# A nanobody against a DUF1330 domain

The binder covers a patch of a DUF1330 domain-containing protein from Enterobacteriaceae where a helix lies beside a set of strands and their adjoining loops. The patch mixes hydrophobic side chains, charged groups and exposed backbone.

Target: MLHDKSAYLVGNFTITNPLLMKEYLAQAGPLVQTFGGKMVLSTDALKPLEGSAQAVFIIIQFPDMEKASSFYQSEEYAPVKQLRIEATTGGFLALTDDQSAHN

Starting nanobody: DVQLVESGGGSVQAGGSLRLSCAASGKTLSRISVGWFRQAPGKEREGVAAGRWSLGLEYYADSVKGRFTVSLDNAENTVYLQMNSLKPEDTALYYCAADKHGSLFFGVEGEYDYWGQGTQVTVSS

Co-folded model of the target and the binder:
């Protein structure tokens, strides 16, 4: 049975305010779950081979791009997002899908 | 895979203390997320405390902040939950749980793939 095309929120960052980061995570986790997301990879030892990157790298899997986009754009996430922005520096946050899932 | 065994449950009077242990085999705990959850009769299972020690991150539910402390003993590959100032409301079956991917969403039950069998904590008035 073919699966829907999963979506991934990919993050790379350095934590600069651990207390604020803890508050962010406590609020973001339930919201991610509400949109069907699950953190499927987290490392604090990313080793850049080319280019630059931060040591913390995460991947959150969502059922599809609609769920992932709706999570990020939701009114509930907006104030929570500000906690993460203030708690971290560097890197990126991005969305992508699984190019191979339906193709 | 990770195998988890809880111990240290029991009965105690209100105001007392207990220390729960979660011994793990198969994986070093400092680089994954390990948490404690509890379920009282007739209630949904809820997150209590958790950590990802390689990042220095810990989580506590509001109801236990200041009373419970989660910690890791790397040498014994064991996570502890120190429970002080226990209340009758803390009565529950306590589970140790782990997510081998190191999820940072500590209080979210769905992020955990491995679960112990639970240890009972009963707090008398």
């Amino acid at each position: 049975m073919l699966h829907d095309k999963s979506a991934y929120l990919v993050g790379n960052f350095t934590i600069t305010n651990p207390l604020l980061m803890k508050e962010y995570l406590a609020q973001a986790g339930p919201l991610v779950q509400t949109f069907g997301g699950k953190m499927v990879l987290s490392t604090d030892a990313l080793k850049p081979l080319e280019g630059s990157a931060q040591a913390v790298f995460i991947i959150i899997q969502f059922p599809d791009m609609e769920k992932a986009s709706s999570f990020y754009q939701s009114e509930e996430y907006a104030p929570v997002k500000q906690l993460r922005i203030e708690a971290t520096t560097g890197g990126f946050l991005a969305l992508t899908d699984d190019q191979s899932a339906h193709n | 895979d990770v195998q988890l065994v809880e111990s240290g449950g029991g009965s105690v009077q209100a105001g007392g203390s207990l220390r729960l242990s979660c011994a793990a085999s198969g994986k070093t705990l400092s680089r994954i997320s390990v948490g404690w959850f509890r379920q009282a009769p007739g209630k949904e299972r809820e997150g209590v405390a958790a950590g990802r020690w390689s990042l220095g991150l810990e989580y506590y539910a509001d109801s236990v902040k200041g009373r419970f402390t989660v910690s890791l003993d790397n040498a014994e590959n064991t996570v502890y939950l120190q429970m002080n100032s226990l209340k009758p409301e803390d009565t529950a079956l306590y589970y140790c749980a782990a997510d081998k991917h190191g999820s940072l969403f500590f209080g979210v039950e769905g992020e955990y793939d491995y679960w112990g069998q639970g240890t009972q904590v009963t707090v008398s008035s």

All structures and outcomes here come from prediction; no affinity has been measured. Residues are numbered sequentially along each chain, not by an antibody scheme. Substitutions are always in the binder, and each trial modifies the incumbent, the best design so far.

## Between helix and strand

Trial 1 combines R52->F in CDR2 with L104->I in CDR3, and the expectation is that the pair greatly weakens binding. R52 hydrogen-bonds to target S42, while L104 lies against target L25 and M39. Phenylalanine cannot supply that bond, and isoleucine branches closer to the backbone. The variant has no reliable placement, and either change could be responsible.

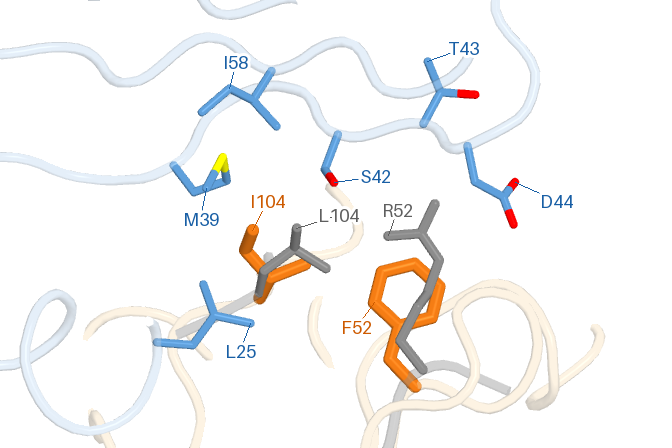
R52->F and L104->I near target L25, M39 and S42, with old side chains gray, new ones orange and target residues blue. Throughout, dashed lines are the polar contacts of just the one model drawn; a bond that most other predictions lack is treated as absent in the text.

In trial 2, F105->S severely compromises predicted affinity. The CDR3 ring rests on target L25, A28, G29, V32, M39 and I60, bridging helix and strands. Small, polar serine presumably leaves this hydrophobic surface uncovered, though its binding geometry is uncertain.

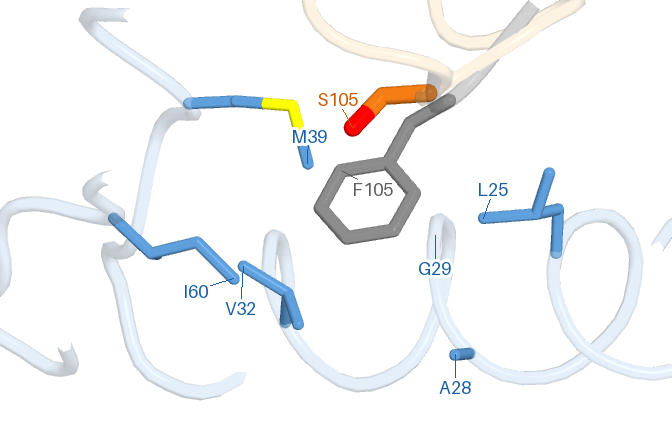
F105->S, laid onto the earlier design's pose, with target L25, V32, M39 and I60.

Trial 3 tests F105->M, and modelled binding is again badly impaired, with no dependable pose. Methionine is hydrophobic, but its flexible chain probably cannot cover the patch as a broad, rigid ring does.

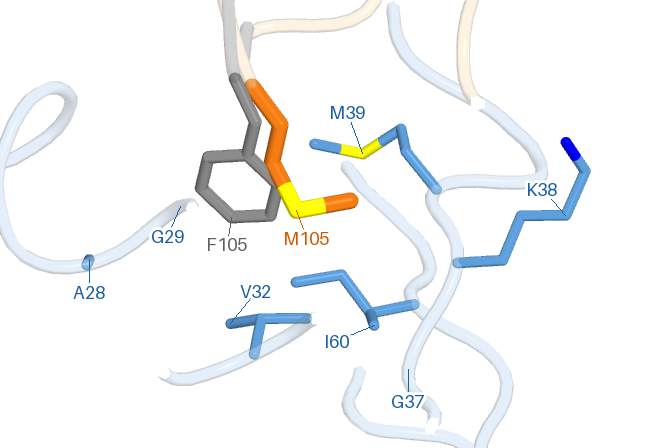
F105->M beside target A28, V32, M39 and I60.

For trial 4, S103->R with L104->E, the computed result is much weaker binding. Both original residues touch target M39, and L104 also meets target L25. Charges plausibly suit this nonpolar neighborhood poorly, but the complex is too uncertain to separate their effects.

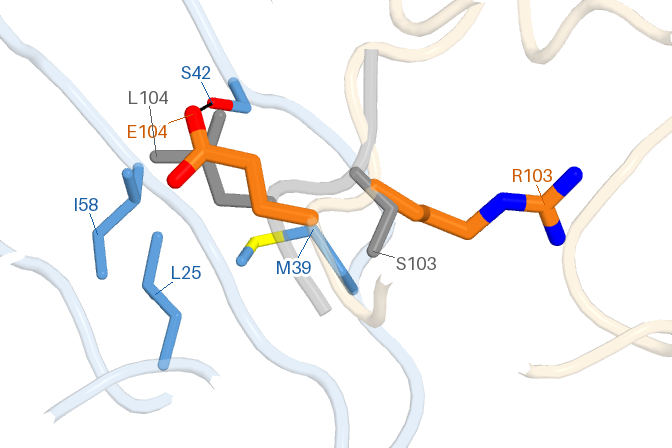
S103->R and L104->E near target L25, M39 and S42.

## The rim of the interface

In trial 5, H101->R with G110->N is expected to leave binding about unchanged. Arginine keeps the packing on target V40 and the backbone pairing with target S42, but loses histidine's hydrogen bond to the V40 backbone and brings positive charge near target K38. N110 gains a bond from its backbone to that lysine. These effects may cancel, and the incumbent stays.

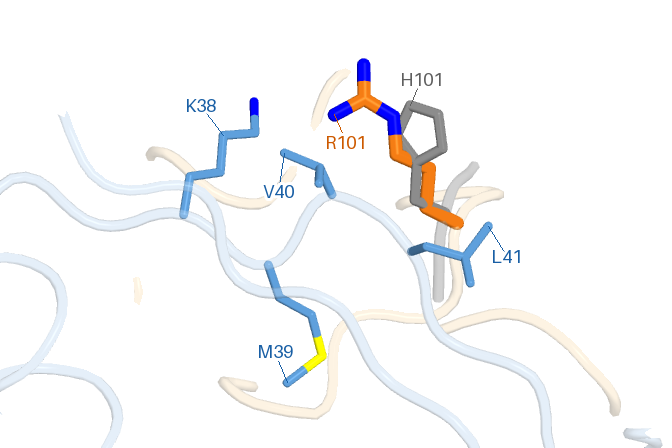
H101->R alongside target K38, M39, V40 and L41.

Trial 6 pairs E58->V with V108->S, which compromises predicted affinity. E58 only grazes target K22, whereas V108 sits on target G29, P30 and Q33. Losing nonpolar cover on the helix is a possible cause, but neither substitution is isolated and the variant's placement is unresolved.

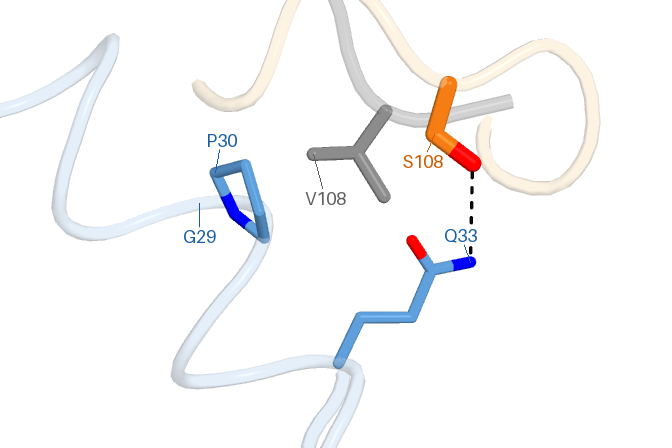
V108->S beside target G29, P30 and Q33.

Trial 7 makes S54->L and Y59->R, and modelled binding is heavily impaired. S54 hydrogen-bonds to target D44, which leucine's side chain cannot do, and Y59 just brushes target A26. With no trustworthy structure for the variant, the loss cannot be assigned to either.

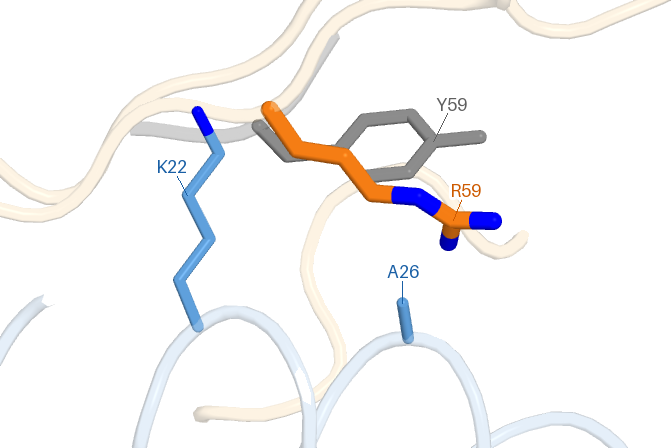
Y59->R near target K22 and A26.

Trial 8 changes S54->Y alone, and the computation gives far weaker binding and no settled pose. Tyrosine keeps a hydroxyl but holds it much farther out. Like leucine, it may be too bulky for the space beside target D44.

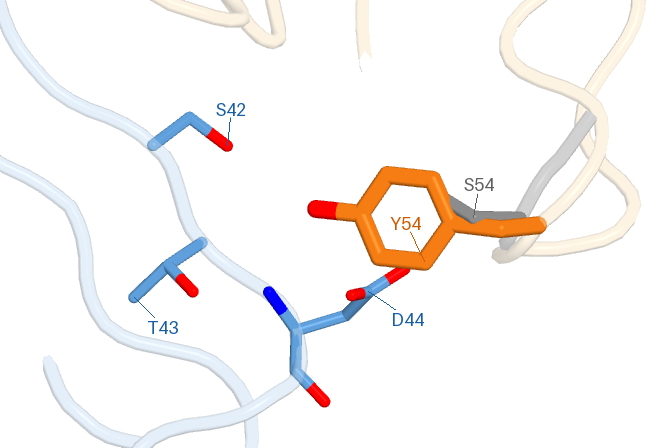
S54->Y, laid onto the earlier design's pose, with target S42, T43 and D44.

## CDR3 and the neighboring CDR2

In trial 9, S103->E is expected to weaken binding sharply. Serine sits against target M39, where a longer, charged side chain may be hard to accommodate. The variant's orientation is unclear, so this remains an inference.

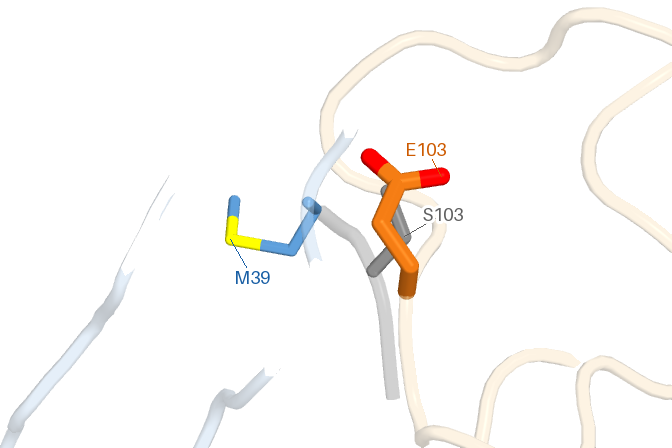
S103->E next to target M39.

Trial 10 combines L55->F with V108->L, and the pair boosts predicted affinity. Where L55 packed only on target D44, F55 also reaches target I15, T43 and V56. L108 keeps target G29 and P30 but lets go of Q33. Elsewhere, R52 adds a bond to the backbone of target S42 and L104 settles against that serine, while S54 loses its bond to target D44 and S103 draws back from target M39. The ring's wider hydrophobic reach is an attractive explanation, though untested alone. Both substitutions enter the incumbent.

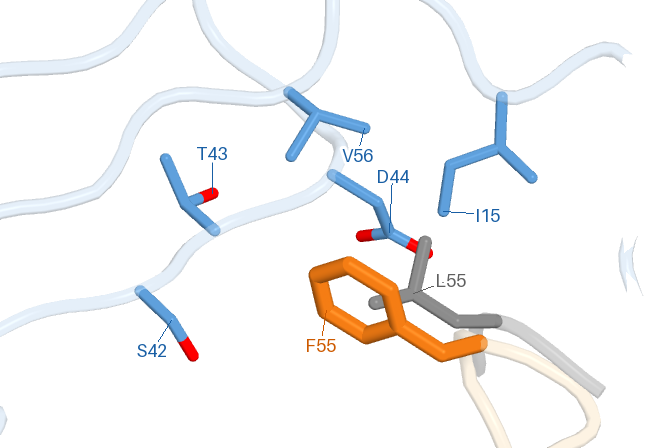
L55->F among target I15, T43, D44 and V56.

Trial 11 introduces G102->E and E111->L, and modelled binding is severely impaired. The G102 backbone bonds to target S42, a close approach that may leave no room for a side chain. E111 lies along target K38 and bonds to the backbone of target M39, a bond leucine cannot replace. No credible complex emerges to distinguish these explanations.

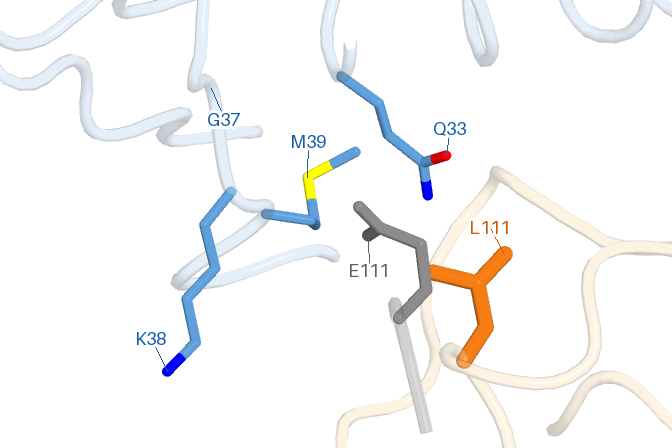
E111->L near target Q33, G37, K38 and M39.

For trial 12, F105->M with D113->Y, computed binding is much weaker and the pose indeterminate. The substitutions remove the ring from the hydrophobic patch and the salt bridge to target K38. Methionine was already damaging alone, so this says little about D113.

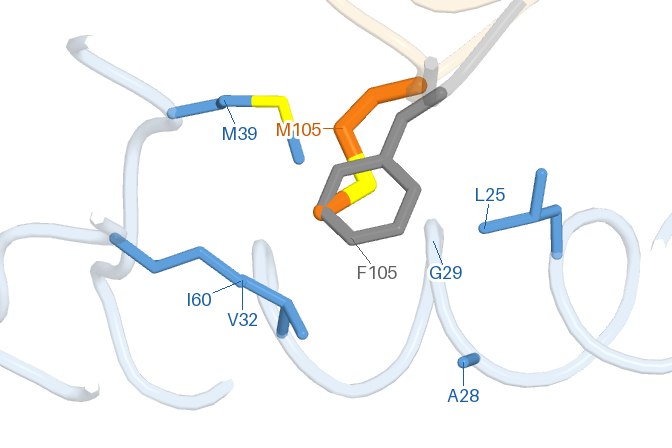
F105->M with target L25, V32, M39 and I60.

In trial 13, S103->H with L104->W is expected to weaken binding greatly. S103 now only skims target M39 and S42, while L104 fits against both and target L25. Adding rings at adjacent positions probably crowds the site, although the variant cannot be placed with assurance.

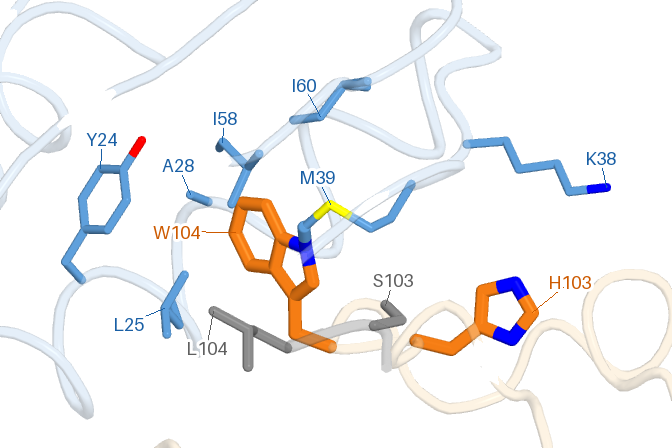
S103->H and L104->W near target Y24, L25, M39 and I58.

## CDR3 around target M39

In trial 14, F105->L compromises predicted affinity. Leucine retains target G29, V32 and M39 but no longer reaches L25, A28 or I60, and binder L104 slips off target S42. L108 regains target Q33 and the E111 backbone bonds to target K38, but these gains apparently cannot offset the reduced hydrophobic cover.

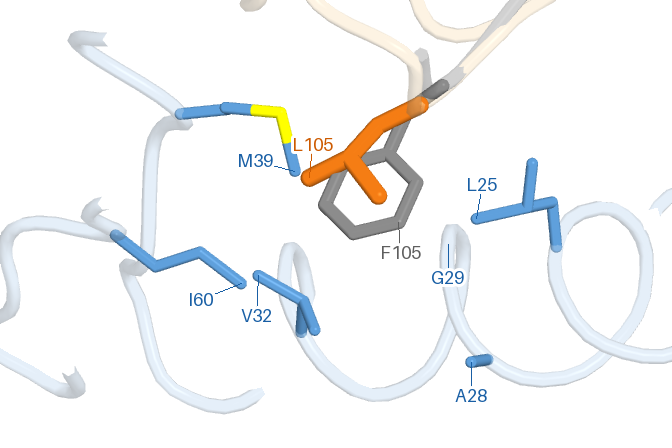
F105->L amid target L25, A28, G29, V32, M39 and I60.

Trial 15 makes S103->T, and modelled binding improves. Threonine itself hardly meets target M39, but L108 regains target Q33 and the E111 backbone bonds to target K38. The same gains appeared in trial 14, so contacts alone do not explain the result. A branched side chain that keeps the hydroxyl may steady the loop. T103 joins the incumbent.

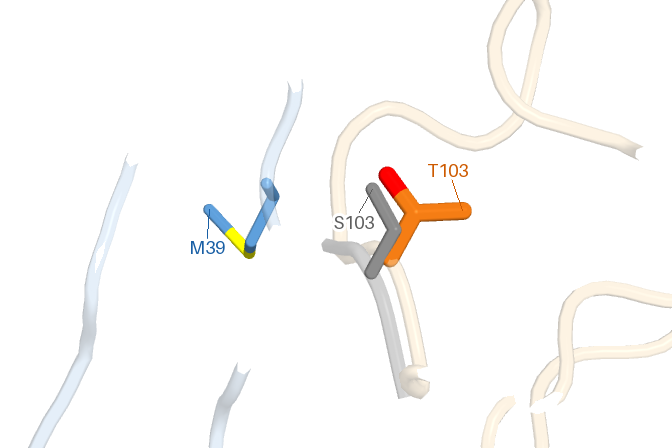
S103->T beside target M39.

For trial 16, D99->V, the computed outcome is far weaker binding. D99 only fringes target K38 and M39, and valine makes no lasting target contact. Binder L57 leaves target K22, and the E111 backbone loses its bond to target K38. The aspartate may support the shape of CDR3, or offer useful negative charge near K38.

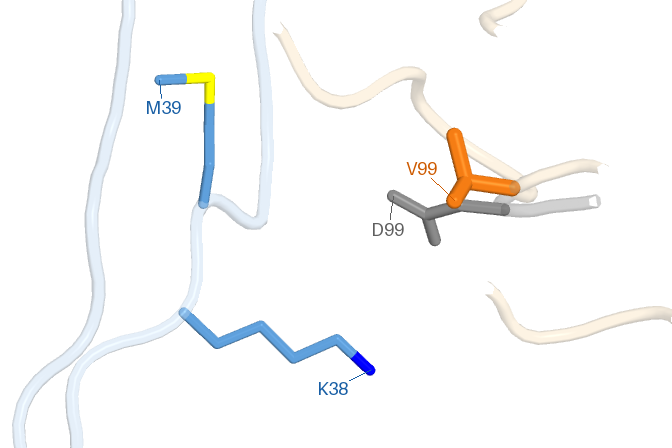
D99->V near target K38 and M39.

In trial 17, F106->L with E111->Q is expected to strengthen binding. Neither residue at 106 touches the target consistently. Q111 gives up the backbone bond to target K38 but still packs there, keeps the bond to the M39 backbone, and adds bonds to target Q33 and the G37 backbone. The E58 backbone also bonds to target K22. An amide can donate hydrogen bonds where a carboxylate cannot, which plausibly helps, though position 106 may contribute indirectly. Both substitutions are carried forward.

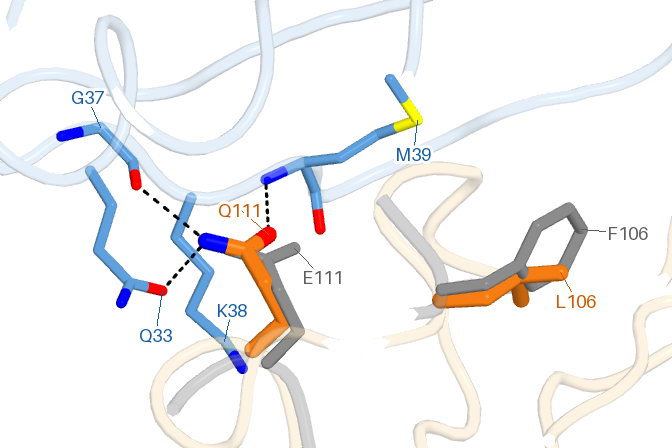
E111->Q and F106->L, with target Q33, G37, K38 and M39.

In trial 18, T103->V severely compromises predicted affinity. Valine grazes target M39 just as threonine does, yet F55 loses target V56 and E58 loses its bond to target K22. Because the two side chains are similar in shape, the hydroxyl seems to matter, perhaps by organizing the binder's loops.

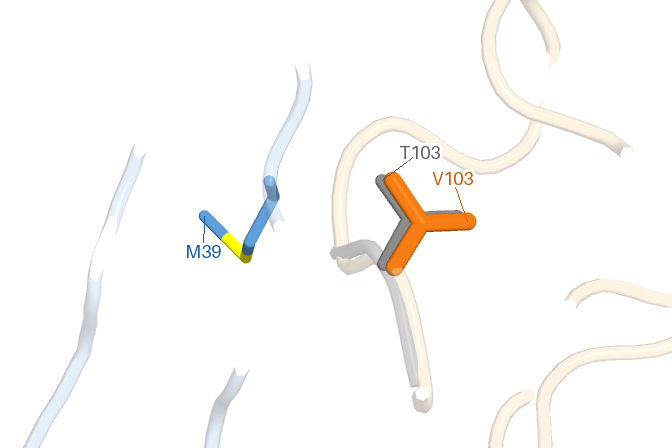
T103->V next to target M39.

## The assembled interface

The best design is that of trial 17, carrying L55->F, S103->T, F106->L, V108->L and E111->Q. Its interface is modelled with confidence, and it is predicted to bind far better than the starting nanobody.

Final nanobody: DVQLVESGGGSVQAGGSLRLSCAASGKTLSRISVGWFRQAPGKEREGVAAGRWSFGLEYYADSVKGRFTVSLDNAENTVYLQMNSLKPEDTALYYCAADKHGTLFLGLEGQYDYWGQGTQVTVSS

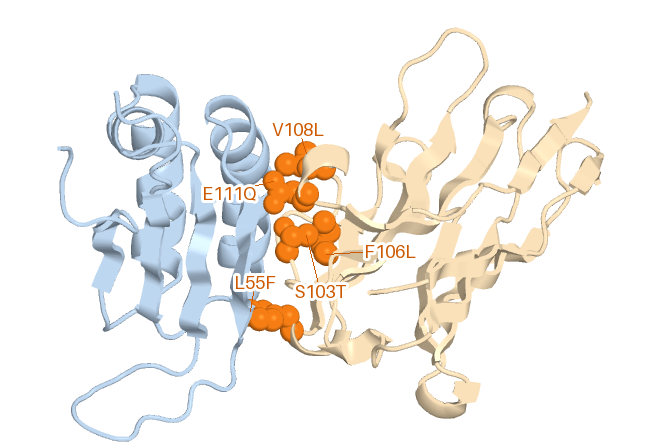
The final complex, with the target pale blue, the binder pale orange and side chains that differ from the start as orange spheres.

The predictions favor a hydrophobic center, with binder F105 spanning the patch around target L25, V32, M39 and I60, and L104 beside it. Serine, methionine and leucine all fall short at 105. On the flanks, the favored combination places an aromatic ring at 55, toward target I15 and V56, and leucine at 108, on the helix.

Polar groups complete the preferred interface. Binder R52 and G102 bond to target S42, H101 to the backbone of target V40, and Q111 to target Q33 and the G37 and M39 backbone, while D113 pairs with target K38. Most of these positions were changed only in pairs, so their individual importance is less certain.

Positions with little direct contact also matter. The predictions favor keeping D99 and a small hydroxyl-bearing residue at 103, preferably threonine. They argue against bulk at 54, charged or large residues at 103 and 104, and valine at 99 or 103.